The binder, a nanobody, covers a mostly helical surface of a DUF6514 family protein from Oscillospiraceae, where charged and nonpolar side chains lie close together. The target shown may be one domain of that protein.

Target: MRKRFIARASCCGRLVRYYLLVNAASGGSRMYGILIEGGGSQEKIPAITPSRRRIQSLLEQLVQGCVTPVTVRDVVEDWLLM

Starting nanobody: QVQLVESGGGLVQPGGSLRLSCAASGFTISDASMYWVRQAPGKGPEWLSHMSAKSGSTKYTDSVKGRFTISRDNAKNTLYLQMNSLKPDDTAVYYCVALVDYDDPRFYWGQGTQVTVSS

Computed backbone of the complex, before any changes:
């Protein structure tokens, strides 16, 4: 699993870092996930979608909205259920 | 097209209450996940509250838990935020946000409504 730094944002006075996770192994196809770190916590969601376009769009929107580790799993779960 | 229009903001004294409304059009509110997000002066956005699609289950950040209540009226296609025990730190622009899936899931943001809690 590879981790690629994407962005840093100041969210409610706290630094939050956003990473793309790249997993090559699942059934021979790539799966993309995210890692968000901030405020002494982190949330890792390792396998969200095989689509690079969709994960890039999701990450951009998470950064723009300053989604934090506390909230991101709920947001991604909603995103996946659609 | 998706549109979200917030209202109900204003000036209120500490300890007071306000109810924000978000009128949605272009989609059915019960098919979307709905959120309230606020942005205080000089700070980044804070995602306060969440109502999941279909089930209507709700979650809150610790900063507002017990004071704020998210709800919706499906017949009016409107989301609400009841804000009680307001503090100066609650001063912010409050945004209604929807996760809606047409082509892919996307977040749509309202224009925001200003809430000011005077000390």
């Amino acid at each position: 699993m590879r981790k690629r730094f994407i962005a840093r944002a100041s969210c409610c006075g706290r630094l939050v870092r956003y990473y793309l996770l790249v997993n090559a192994a699942s059934g021979g196809s790539r799966m993309y996930g995210i890692l968000i770190e901030g405020g002494g916590s982190q949330e890792k969601i390792p396998a969200i979608t095989p689509s690079r376009r969709r994960i890039q769009s999701l990450l951009e929107q998470l950064v723009q909205g300053c989604v934090t580790p506390v909230t991101v799993r709920d947001v991604v779960e909603d995103w996946l259920l659609m | 097209q998706v549109q979200l229009v917030e209202s109900g903001g204003g000036l209120v004294q500490p300890g007071g209450s306000l109810r924000l409304s978000c009128a949605a059009s272009g989609f059915t509110i019960s098919d979307a996940s709905m959120y309230w997000v606020r942005q205080a002066p000089g700070k980044g956005p804070e995602w306060l509250s969440h109502m999941s699609a279909k089930s209507g289950s709700t979650k809150y950040t610790d900063s507002v838990k017990g004071r704020f209540t998210i709800s919706r009226d499906n017949a009016k296609n409107t989301l609400y935020l009841q804000m009680n025990s307001l503090k100066p730190d609650d001063t912010a622009v409050y945004y209604c946000v929807a996760l809606v899936d047409y082509d892919d899931p996307r977040f749509y943001w309202g224009q925001g409504t200003q809430v000011t809690v005077s000390s």

Numbering runs sequentially along each chain, without an antibody scheme. Initially, CDR1 and CDR2 meet target D74, V75 and D78, CDR3 reaches R53, Q61, W79 and M82, and the framework lies against the loop at G65–V67.

Nothing here is tested at the bench: structures and binding effects are all computed. Each mutant carries substitutions in the nanobody and is compared with the parent, the best design so far.

## Mutant 1

S33→I/D101→I underperforms badly in silico. In the parent, S33 hydrogen-bonds to target D78 and D101 rests against target M82. Isoleucine cannot supply that hydrogen bond, but the mutant has no reliable pose, so its contacts are unknown.

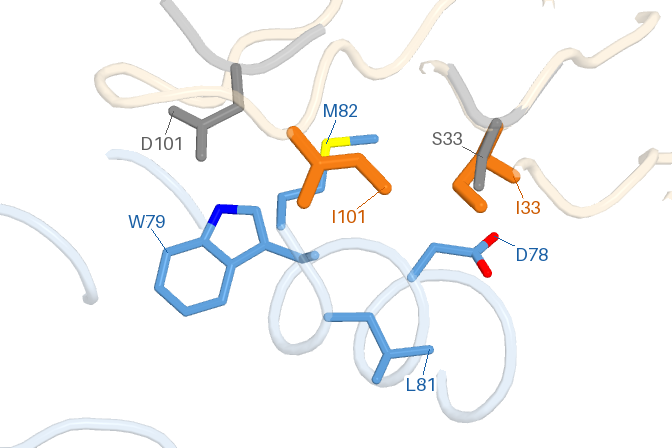
S33→I/D101→I overlaid on the parent's pose near target D78 and M82, with old side chains gray, new ones orange and target residues blue. Only one of the repeated predictions is pictured each time, with dashes for its possible hydrogen bonds; a bond that most other predictions lack is treated as absent in the text.

## Mutant 2

With S33→R/L99→V/F107→H, predicted affinity decreases sharply, and the binding position is uncertain. Valine shortens the side chain meeting target D78, W79 and M82, histidine brings polarity toward target V75, and arginine may crowd the serine's site.

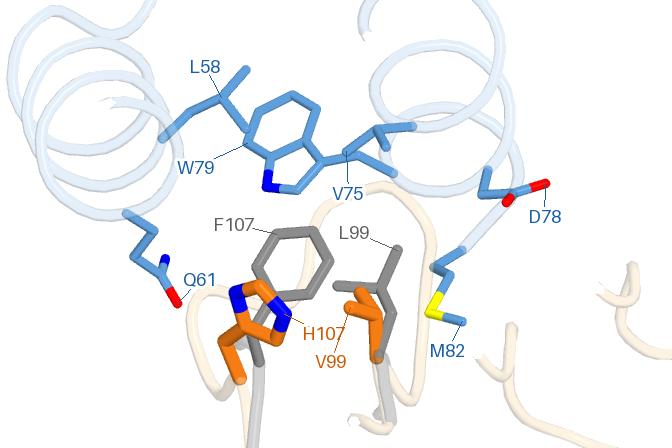
L99→V and F107→H on the parent's pose, near target Q61, V75 and W79.

## Mutant 3

D101→S/P105→L/F107→Y is expected to be a much weaker binder. The original CDR3 residues cover target M82, W79, Q61 and V75. Leucine preserves nonpolar character and tyrosine keeps a ring, yet no convincing complex emerges, leaving the cause unclear.

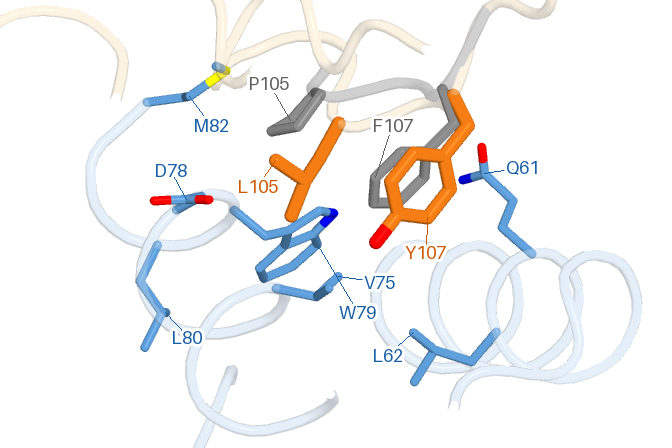
P105→L and F107→Y on the parent's pose, beside target Q61, V75 and W79.

## Mutant 4

Y35→R/F107→L is computed to be highly unfavorable and cannot be placed reliably. Both original rings contact target V75, and Y35 also hydrogen-bonds to target D78. Arginine could pair with the aspartate but may be a poor neighbor for the valine.

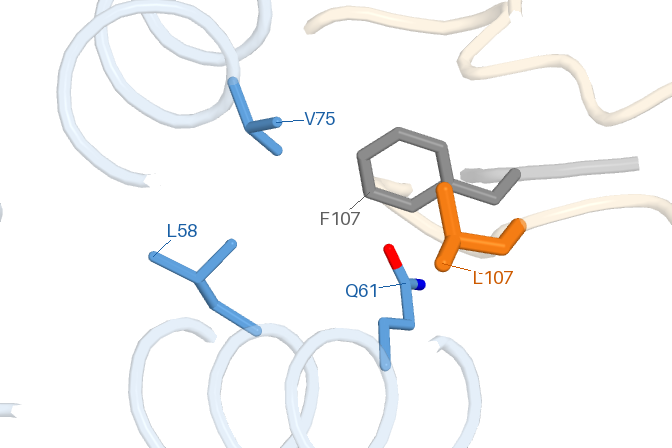
F107→L with target L58, Q61 and V75.

## Mutant 5

For L99→V/P105→W, predicted affinity decreases steeply, with no dependable pose. L99 and P105 share target W79 and M82. Shrinking one while greatly enlarging the other may spoil their joint fit.

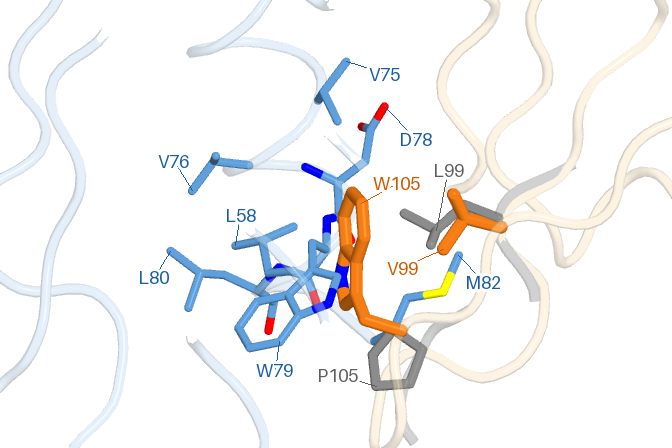
L99→V/P105→W on the parent's pose, near target D78, W79 and M82.

## Mutant 6

S33→T/L99→P/F107→G falls far short of the parent in silico, and its placement is unresolved. Threonine retains a hydroxyl for target D78. Proline and glycine, however, remove much of the bulk facing target W79 and V75, and probably alter the CDR3 backbone.

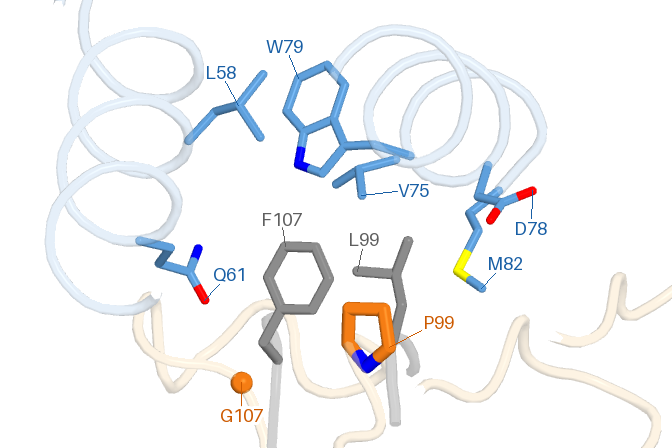
L99→P and F107→G on the parent's pose, facing target Q61, V75 and W79.

## Mutant 7

L99→I/F107→I is expected to bind far more weakly, again without a trustworthy pose. The side chains facing target W79 and V75 stay hydrophobic, so shape may matter: isoleucine branches closer to the backbone than either original.

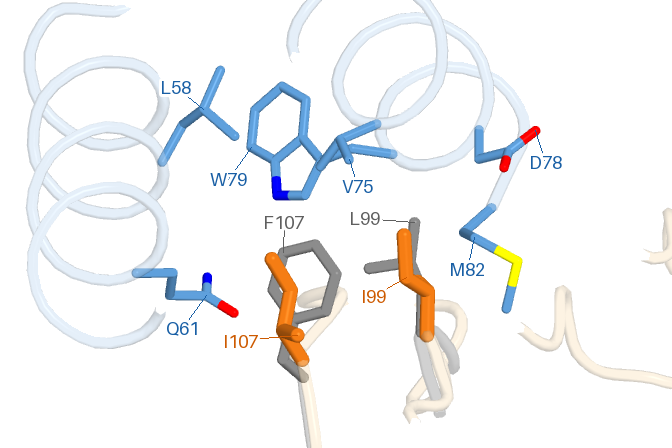
L99→I/F107→I near target Q61, V75, W79 and M82.

## Mutant 8

K59→Q/V100→M/P105→F proves strongly unfavorable in the calculations. Neutral glutamine cannot keep the salt bridge from K59 to target D74. V100, which only grazes target M82, and P105 both grow, but without a settled pose the effects cannot be separated.

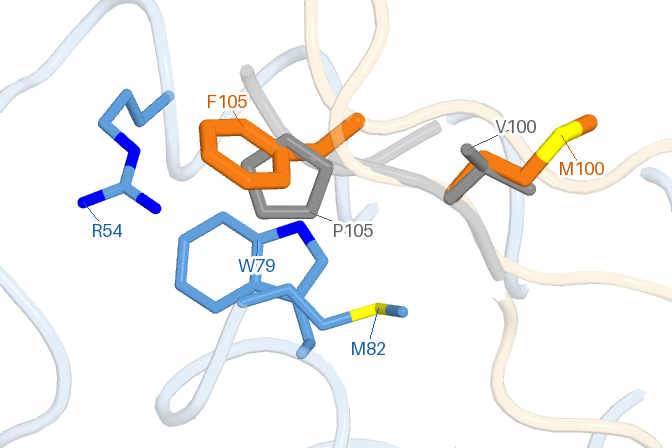
V100→M and P105→F beside target R54, W79 and M82.

## Mutant 9

L99→E/D103→E/P105→G brings a large decrease in predicted affinity and no credible pose. D103 has no lasting target contact. Likelier causes are a negative charge at 99, beside target D78, and loss of the proline ring against target W79 and M82.

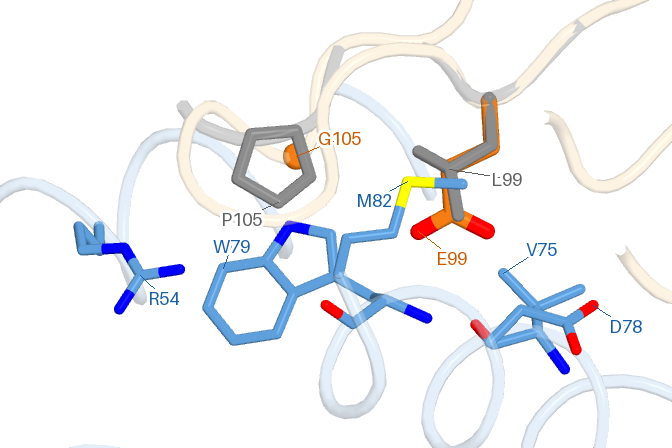
L99→E and P105→G on the parent's pose, near target D78, W79 and M82.

## Mutant 10

H50→R/P105→I outperforms the starting design in silico and becomes the parent. In CDR2, histidine's hydrogen bond to target D78 gives way to a salt bridge, and the longer arginine also reaches target D74. Isoleucine keeps proline's contacts with target W79 and M82, while binder D101 loses its hold on M82. Added reach or a better nonpolar fit could each contribute.

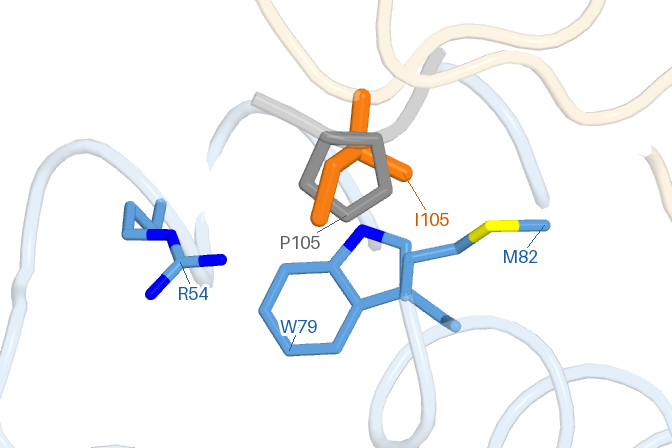
P105→I with target R54, W79 and M82.

## Mutant 11

K54→N/I105→Q is expected to be a weaker binder than the new parent. Shortening CDR2's K54 loses its contact with target L81. Q105 still touches target W79 and M82, and adds hydrogen bonds to target R54 and the W79 backbone. These may not repay the cost of taking an amide out of water.

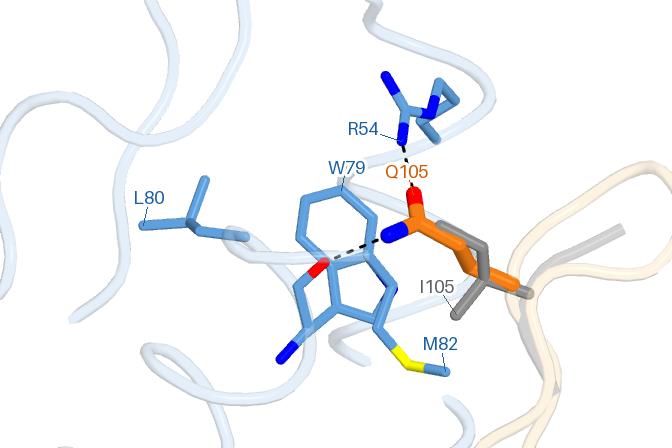
I105→Q among target R54, W79 and M82.

## Mutant 12

With R106→K/F107→L, predicted affinity decreases. Lysine makes fuller contact with target Q61 than arginine does. Leucine keeps the backbone hydrogen bond to Q61 but no longer reaches target V75, suggesting that it underfills the space left by the ring.

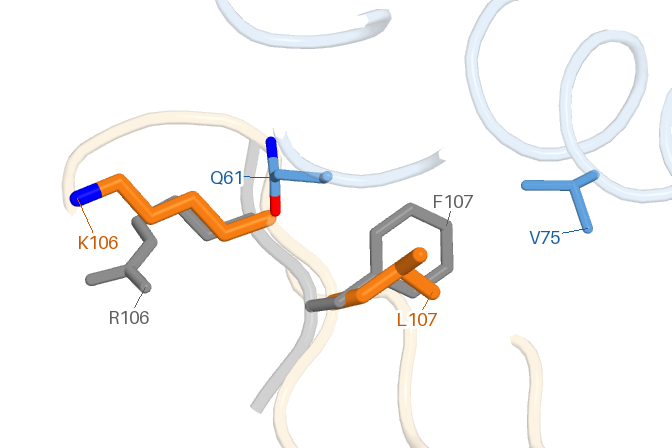
R106→K/F107→L beside target Q61 and V75.

## Mutant 13

R50→H/D101→E/I105→P underperforms by a wide margin in silico. Histidine gives up target D74 and trades the D78 salt bridge for a hydrogen bond. Proline still meets target W79 and M82, and glutamate leans on M82. Undoing mutant 10 probably explains part of the loss, and E101, the only difference from the start, may add to it.

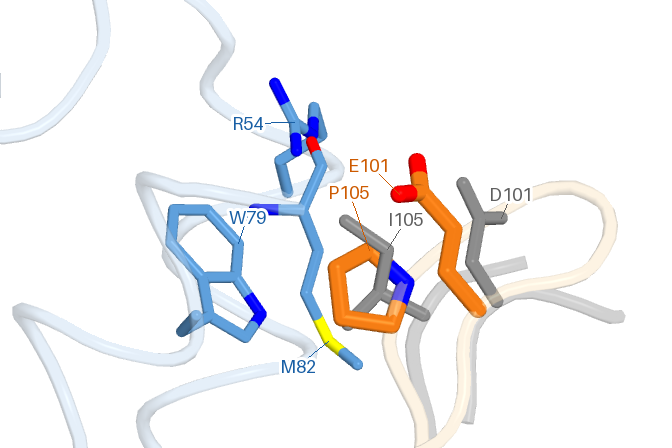
D101→E and I105→P near target R54, W79 and M82.

## Mutant 14

S52→N/L99→F is computed to be unfavorable. Asparagine turns a marginal contact with target D78 into a hydrogen bond, and phenylalanine adds target V75 to leucine's partners. However, binder P45 and W47 lose interactions with target G65, and E46 leaves target C12. The larger side chains may shift the framework's seating.

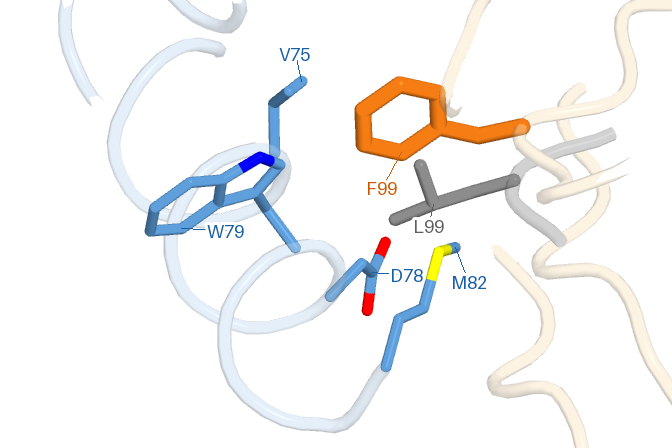
L99→F against target V75, D78, W79 and M82.

## Mutant 15

D31→E/K59→R/R106→L is expected to be a far weaker binder. E31 loses a faint contact with target M82, R59 preserves the salt bridge to target D74, and L106 engages target Q61, W79 and M82. Meanwhile binder I105 leaves M82 and W47 leaves target V75. Leucine may displace its neighbor, though the contacts do not explain so large a drop.

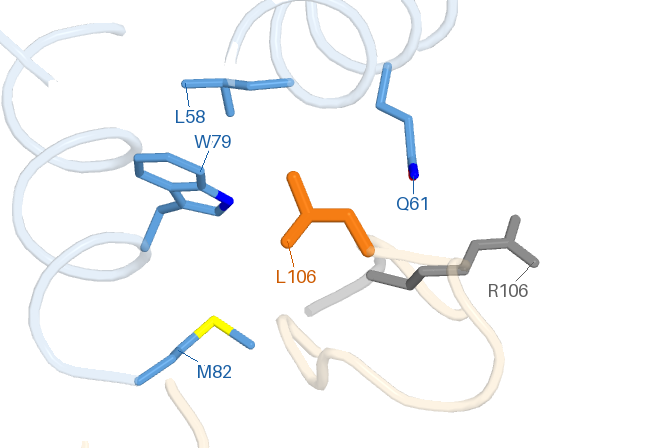
R106→L with target L58, Q61, W79 and M82.

## Mutant 16

With A32→G/R50→M/F107→M, predicted affinity increases, and this mutant becomes the parent. Glycine gives up only a glancing contact with target M82. M50 lies along target D74 and D78 without a salt bridge, suggesting that reach matters more here than charge. D78 gains a hydrogen bond from binder S33 while losing one from Y35.

M107 keeps the backbone bond to target Q61 and moves its side-chain contact to target V67, perhaps helped by its flexible, unbranched shape. No substitution can be credited alone.

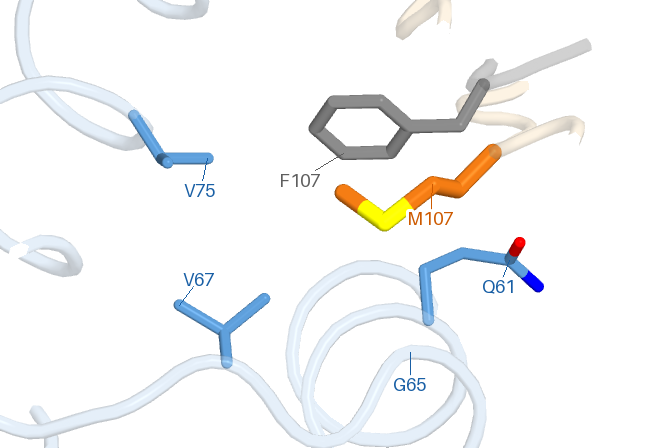
F107→M among target Q61, G65, V67 and V75.

## Mutant 17

S52→L/I105→P heavily underperforms the parent in silico. S52 now hydrogen-bonds to target D78, and leucine replaces that bond with a nonpolar contact, probably a poor exchange beside a carboxylate. I105 now spans target S57, L58, Q61 and W79, whereas proline misses Q61. Either loss could matter.

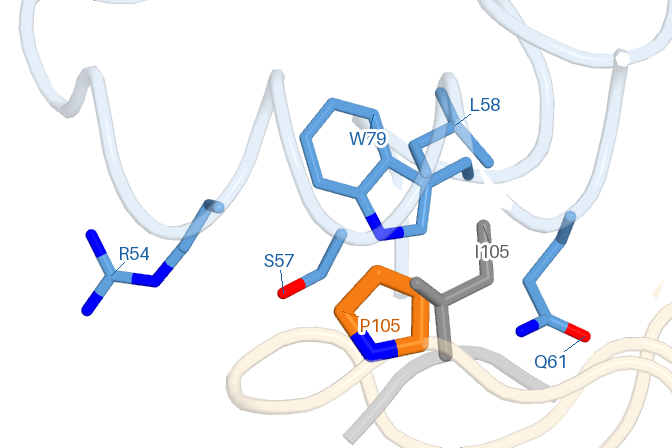
I105→P near target S57, L58, Q61 and W79.

## What the target wants

Mutant 16 is the best design overall, differing from the start by A32→G/H50→M/P105→I/F107→M. It is expected to be a much stronger binder than the starting nanobody, with moderate confidence in its modelled interface.

Final nanobody: QVQLVESGGGLVQPGGSLRLSCAASGFTISDGSMYWVRQAPGKGPEWLSMMSAKSGSTKYTDSVKGRFTISRDNAKNTLYLQMNSLKPDDTAVYYCVALVDYDDIRMYWGQGTQVTVSS

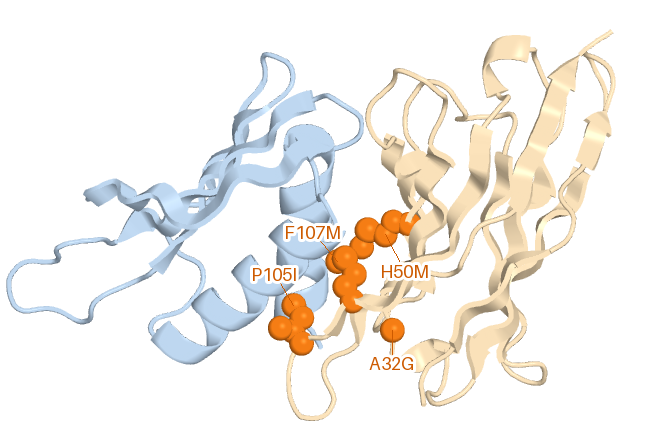
The final complex, with the target pale blue, the binder pale orange and side chains that differ from the start as orange spheres.

The predictions favor small hydrogen-bond donors around target D78, supplied by binder S33 and S52, and a positive partner for target D74, supplied by K59. Binder position 50 appears to suit a long side chain reaching both aspartates, with no need for charge.

In CDR3, the favored combination is leucine at 99 against target W79 and M82, isoleucine at 105 between target L58 and W79, and methionine at 107 toward target V67, its backbone bonded to target Q61. Binder D101 hydrogen-bonds to W79, and D104 pairs with target R53. Framework residues P45, W47 and W109 add nonpolar contact with target C11, V67 and G65, respectively.

The predictions discourage replacing L99, putting aromatic or polar side chains at 105, and exchanging the serines near target D78 for bulky nonpolar residues. Extra local contacts can also coincide with losses elsewhere. Every mutant combines substitutions, so these single-position preferences remain inferences.